Nanobody variants against an SRPBCC domain-containing protein

Target, an SRPBCC domain-containing protein from Betaproteobacteria: MTPTFVPETFERVMGCTAAELLAWLPRALPDAQLQTDGAGQRNVATWPQGRMELSWQPLPPRRMALLEVPQLAVRFTYTDLGDAERYRIQKRFDLQTHRGGG

Starting nanobody, numbered sequentially along the chain: QVQLQESGGGLVQPGGSLRLSCAASGFTVKEQDLYWVRQAPEKGLEWVSTIEPGGGFIYYKDSVKGRFTVSRDNAKNTLYLQMNSLKPEDAAQYYCAAAIEERLHYYLYRGQGTQVTVSS

Predicted structure:
Amino acid sequence: MTPTFVPETFERVMGCTAAELLAWLPRALPDAQLQTDGAGQRNVATWPQGRMELSWQPLPPRRMALLEVPQLAVRFTYTDLGDAERYRIQKRFDLQTHRGGG
Amino acid sequence: QVQLQESGGGLVQPGGSLRLSCAASGFTVKEQDLYWVRQAPEKGLEWVSTIEPGGGFIYYKDSVKGRFTVSRDNAKNTLYLQMNSLKPEDAAQYYCAAAIEERLHYYLYRGQGTQVTVSS
């Protein structure tokens, strides 16, 4: 699920709301100091060696038959973290923000 | 390799028009969710429009609805944004973007953008 090489910057579309993403961050990034900006549109996670910024923008929900599926564009930006550190952090994040085994 | 290249930006007066183009390679524009987004100086990224794959829906941000039209040319693998009645608040770097599934995640790819400047 998590690619072996995690770039320093990339973007995803996640099937969640901003409120859901914010609620997941403590368990997804458990060893970081988390700082969310006052507008609730960005979070900076800090470790002693570097940091990861998440920023997001709601998109229109996708309609699937009788359901509306929330959509969130999320940018990931790693600073001062090497390949192995980015993989470790991203793998934990992906496991904690995904429902089920996949 | 997925690539997107925006073009067609420029300087216009309020009320003017521009047509942006987004040339895609490494994927087929017909089969993907495609977006226009924009960013003004010292502001966050702002969603403008979505076009769904196939015969799906097209969505616009309320402030551009009726003024902007997204379209695509499948033969040229190209997405367009026709912008009419431009206002100073529309000035921004405009990006096209595609959401592509890779290993159970949807990755958003975008180009380097094209600048739209609206000056009085």

All structures and binding outcomes were predicted by computation; none was measured.

Trial 1, D33→Y + A99→E, strengthened the modelled interaction. In CDR1, D33 had formed a salt bridge with target R62, while A99 in CDR3 only grazed target V13. Now E99 supplied the salt bridge and packed on V13, and Y33 lay against R62. Binder Y35 gained a hydrogen bond to R62, though binder Y59 lost its packing on target P60. Surrounding the arginine more fully probably helped, but neither substitution was tested alone. This variant became the template, the running best on which further trials were built.

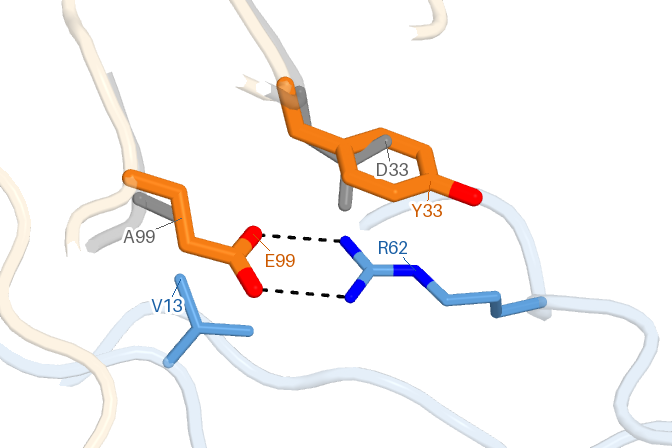
D33→Y + A99→E beside target V13 and R62, with old side chains gray, new ones orange and target residues blue. Each close-up shows one of several predicted models, with close polar atoms joined by dashes; the description keeps to bonds found in a majority of the models.

Trial 2 made R103→V + H105→F in CDR3, and the modelled interaction grew stronger. V103 gave up the arginine's backbone hydrogen bond with target M1 and its packing on target P3. F105 lost the histidine's hydrogen bonds to target M1 and R12, but packed on M1 as well as target R12 and D94. A nonpolar ring may have suited this patch better, although either substitution could have been responsible. Both entered the template.

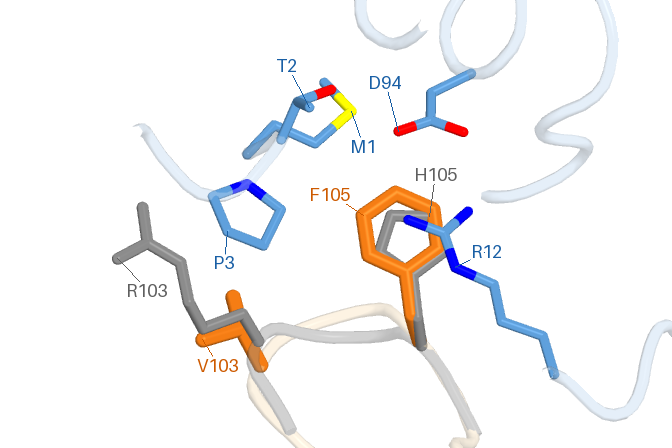
R103→V + H105→F with target M1, P3, R12 and D94.

With F105→Y + Y107→W, trial 3 gave a far weaker modelled interaction. In the template, F105 and its CDR3 neighbour Y107 both lay against target R12, and Y107 also hydrogen-bonded to it and packed on target F10. The variant could not be placed reliably, so crowding by the larger side chains was only a possible explanation.

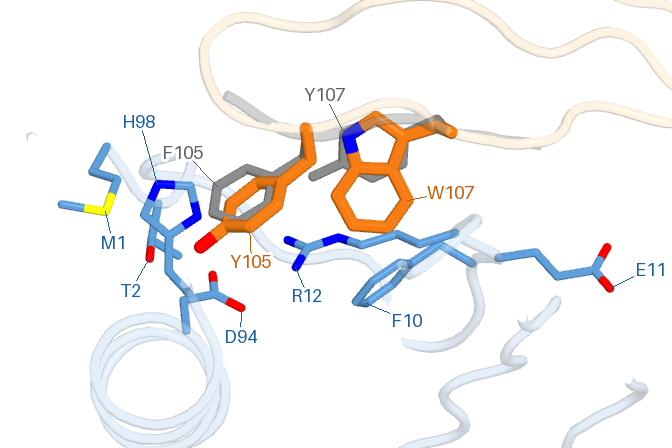
F105→Y + Y107→W overlaid on the template's pose, near target M1, F10, R12 and D94.

The modelled interaction became stronger in trial 4, with Y106→R. This CDR3 tyrosine had contributed a backbone-to-backbone hydrogen bond with V13, on a target strand. Arginine kept it, packed on V13, and added hydrogen bonds to the V13 backbone and target Q71. Its reach and hydrogen-bond donors apparently outweighed the nearby positive charge of target R62. R106 was carried forward.

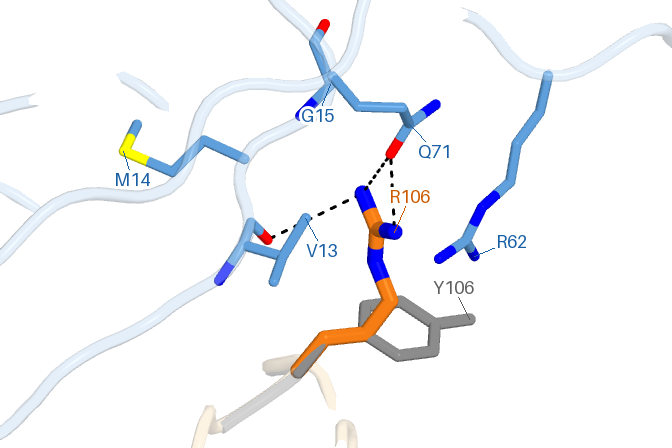
Y106→R with target V13, R62 and Q71.

Trial 5, R106→T, weakened the modelled interaction. Threonine preserved the backbone pairing and packing with target V13, but lost the additional hydrogen bond to that residue and the one to target Q71. It was probably too short to make them, and the template kept its arginine.

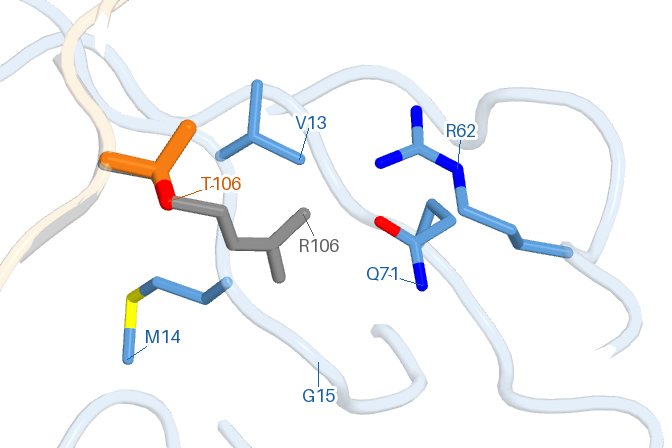
R106→T with target V13, R62 and Q71.

In trial 6, L104→H + L108→I in CDR3 left the modelled interaction weaker. H104 packed on target M1, which leucine had only brushed. I108 retained the backbone hydrogen bond with target E11 and the packing on target E11 and V13, and also reached target R12 and A73. However, binder R106 lost its extra hydrogen bond to V13. Isoleucine's branching near the backbone may have shifted the loop, though its effect was not separated from the histidine's.

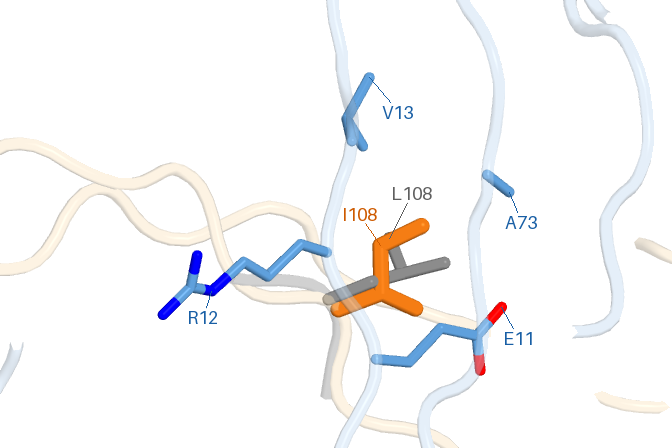
L108→I with target E11, R12, V13 and A73.

Trial 7 combined Y33→Q + F105→Y and produced a weaker modelled interaction. Q33 made little contact with target R62, where the tyrosine ring had packed, and binder Y35 lost its hydrogen bond to that arginine. Y105 touched the same target residues as F105, namely M1, P3, R12 and D94, and framework residue L45 gained a backbone hydrogen bond to target Q57. The losses pointed toward position 33, without excluding a cost from the new hydroxyl at 105.

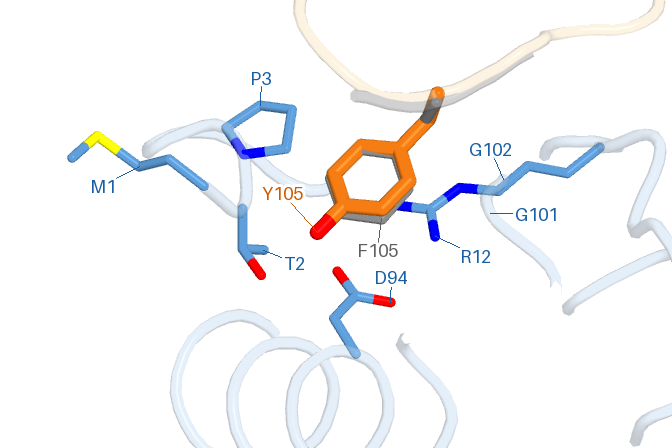
F105→Y with target M1, P3, R12 and D94.

Y35→W + Y107→D, in trial 8, made the modelled interaction much weaker. In CDR1, Y35 had packed on target L59 and hydrogen-bonded to target R62, while Y107 had engaged target F10 and R12. Both tyrosines thus combined packing with a polar contact. No dependable binding geometry emerged to show which replacement cost more.

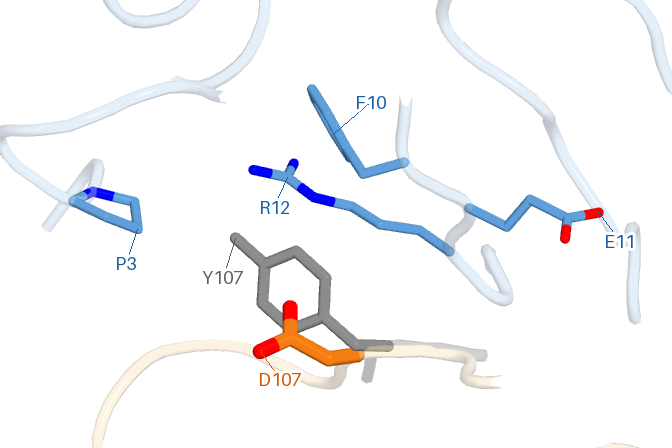
Y107→D overlaid on the template's pose, near target P3, F10, E11 and R12.

Trial 9 introduced R106→F + Y107→H, and the modelled interaction weakened sharply. The variant's position on the target was uncertain, leaving only chemical inference. Phenylalanine could not donate the side-chain hydrogen bonds that R106 had made to target V13 and Q71, and histidine may have been too short to copy tyrosine's contacts with target F10 and R12.

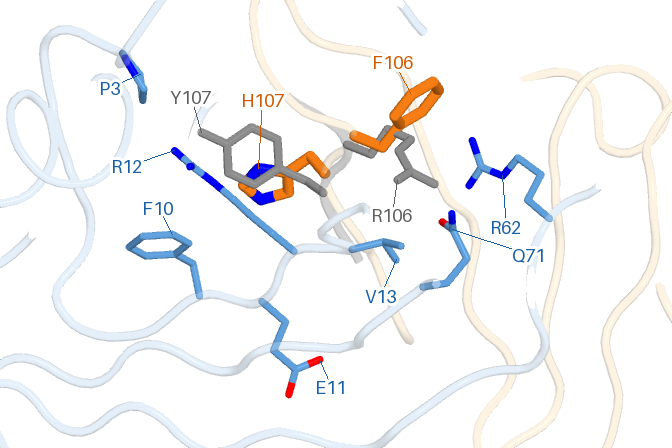
R106→F + Y107→H with target F10, R12, V13 and Q71.

The single substitution Y107→N in trial 10 greatly weakened the modelled interaction. Asparagine merely skimmed target E11 and R12, losing the ring's packing on target F10 and R12 and the hydrogen bond to R12. Binder L108 picked up contact with R12, but binder R106 lost its extra bond to target V13. This suggested that Y107 also helped to position its neighbours.

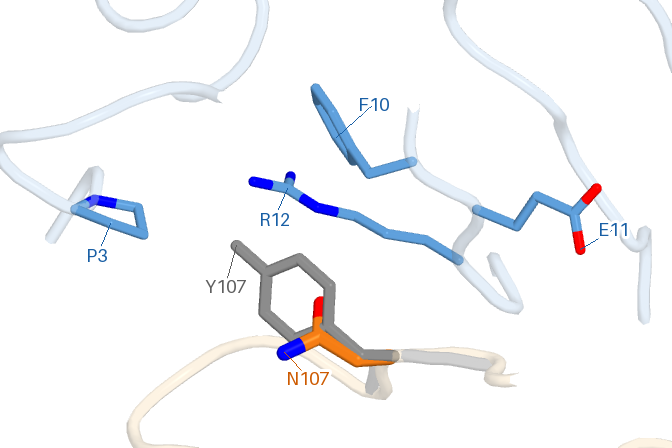
Y107→N with target P3, F10, E11 and R12.

Trial 11, Y33→D + E99→A, restored two starting residues and gave a much weaker modelled interaction. A99 lost the salt bridge with target R62 and most contact with target V13. D33 neither replaced the ring's packing nor recovered its original salt bridge. The hydrogen bond from binder Y35 to R62 disappeared, as did the extra one from binder R106 to V13, consistent with these contacts supporting one another.

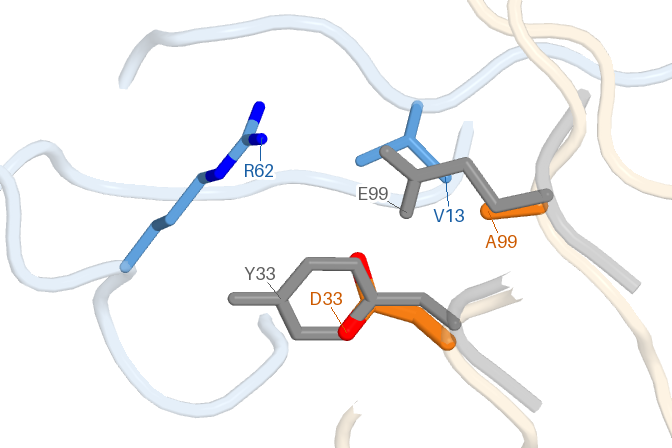
Y33→D + E99→A with target V13 and R62.

Trial 12 tested Y107→D alone, and the modelled interaction was far weaker. Aspartate formed a salt bridge with target R12, but the packing of position 107 on target F10 and R12 was gone. As with asparagine, binder L108 gained contact with R12 and binder R106 lost its extra bond to target V13. A complementary charge seemed a poor exchange for the tyrosine ring.

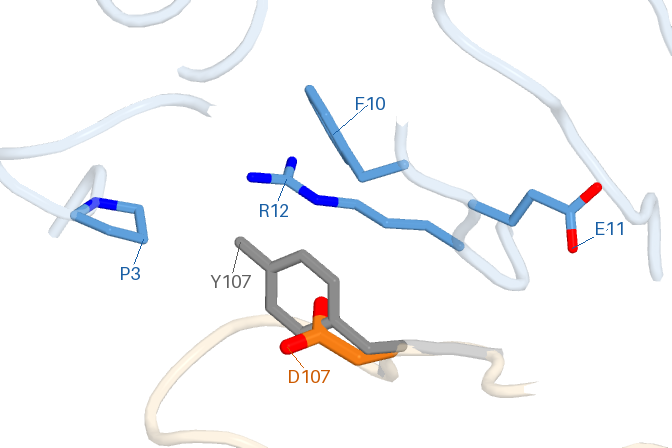
Y107→D with target P3, F10, E11 and R12.

For F105→S + L108→D in trial 13, the result was a far weaker modelled interaction. No reliable pose was obtained. Serine removed the ring that had covered target M1, P3, R12 and D94, while aspartate put a negative charge where leucine had packed on target E11 and V13. Lost packing and repulsion from E11 were both plausible causes.

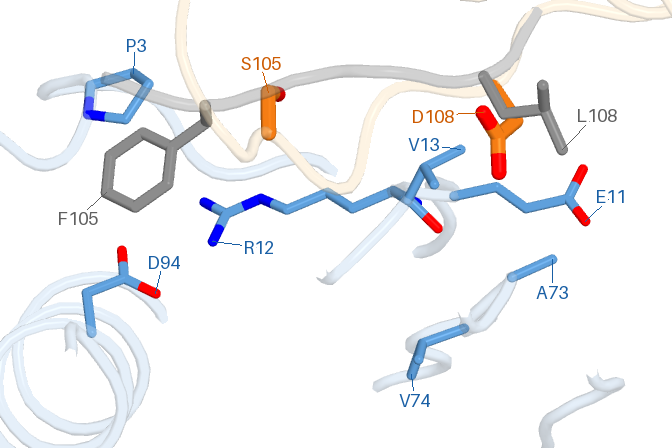
F105→S + L108→D overlaid on the template's pose, near target P3, E11, R12, V13 and D94.

Trial 14, E99→R + R106→Y, made the modelled interaction weaker. R99 packed on target V13 and R62 and hydrogen-bonded to the backbone of target G102, but replaced the salt bridge to R62 with a like-charge pairing. Y106 kept the backbone pairing with V13 and touched G102, yet lost the other V13 contacts and the bond to target Q71. Binder Y35 also lost its bond to R62. The new contacts apparently could not offset these losses.

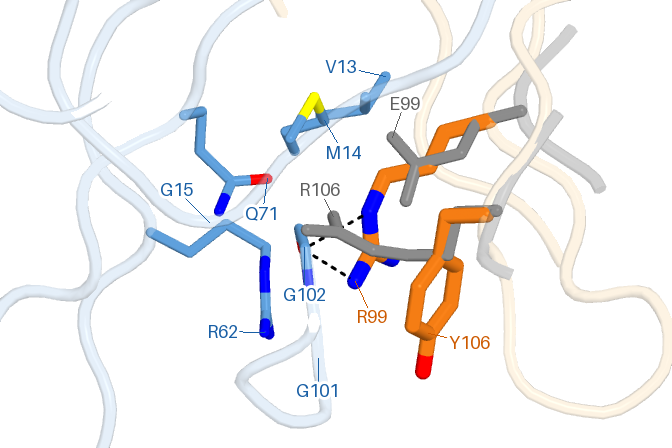
E99→R + R106→Y with target V13, R62, Q71 and G102.

In trial 15, Y107→W on its own weakened the modelled interaction greatly. Tryptophan still packed on target F10 and R12 and extended to target P3. However, the hydrogen bond to R12 was lost, along with binder R106's extra bond to target V13. An aromatic ring alone therefore seemed insufficient, and tyrosine's shape and hydroxyl probably both mattered.

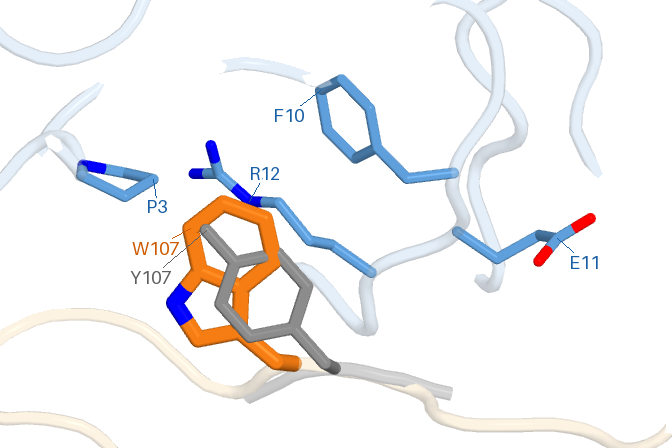
Y107→W with target P3, F10, E11 and R12.

Trial 16 paired F105→V + R106→T, leaving the modelled interaction much weaker. V105 reached only target R12, giving up target M1, P3 and D94. T106 again lacked the arginine's side-chain hydrogen bonds, and binder Y107 lost its bond to R12. The drop exceeded that for R106→T alone, suggesting that shrinking position 105 carried its own cost.

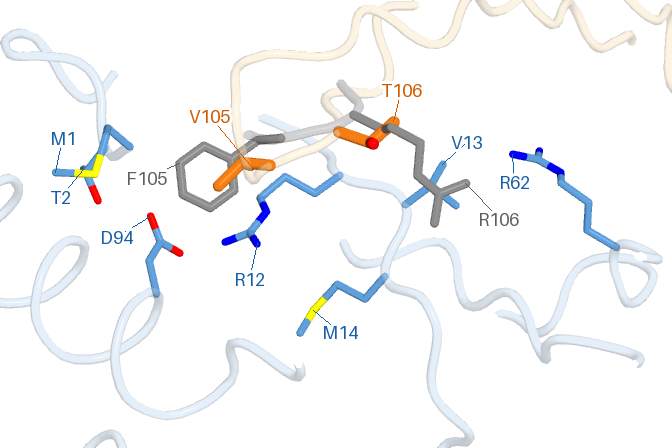
F105→V + R106→T with target M1, R12, V13, R62 and D94.

The best design overall was the template from trial 4, carrying D33→Y + A99→E + R103→V + H105→F + Y106→R. Its modelled interaction was far stronger than the starting nanobody's, and its interface was predicted with confidence.

Final sequence: QVQLQESGGGLVQPGGSLRLSCAASGFTVKEQYLYWVRQAPEKGLEWVSTIEPGGGFIYYKDSVKGRFTVSRDNAKNTLYLQMNSLKPEDAAQYYCAAEIEEVLFRYLYRGQGTQVTVSS

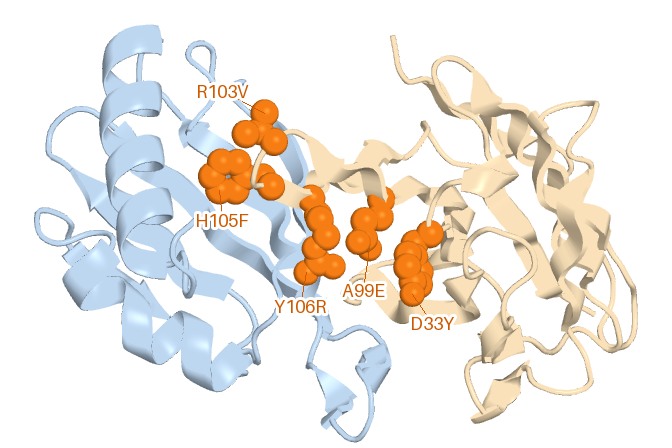
The whole final complex, with the target pale blue, the binder pale orange and side chains that differ from the start as orange spheres.

The predictions favored a CDR3 that paired its backbone with target V13 and E11 through binder positions 106 and 108. Between them, tyrosine at 107 was the clearest preference, packing on target F10 and R12 and hydrogen-bonding to R12. Asparagine, aspartate and tryptophan there each made the modelled interaction far weaker. The preferred neighbours were phenylalanine at 105 for broad packing, arginine at 106 to reach target Q71, and leucine at 108.

Around target R62, the predictions favored binder E99 for the salt bridge, Y33 for packing and Y35 for a hydrogen bond, although these positions were only varied in combinations. In the binder's framework, W47 packed on target L59 and P60, and R110 formed a salt bridge with target E11; neither was varied. The predictions argued against replacing Y107 or shortening 105 or 106 and, less directly, against a positive charge at 99 or a negative one at 108. Added packing was not favored where it came with the loss of the hydrogen bonds from Y35, R106 or Y107.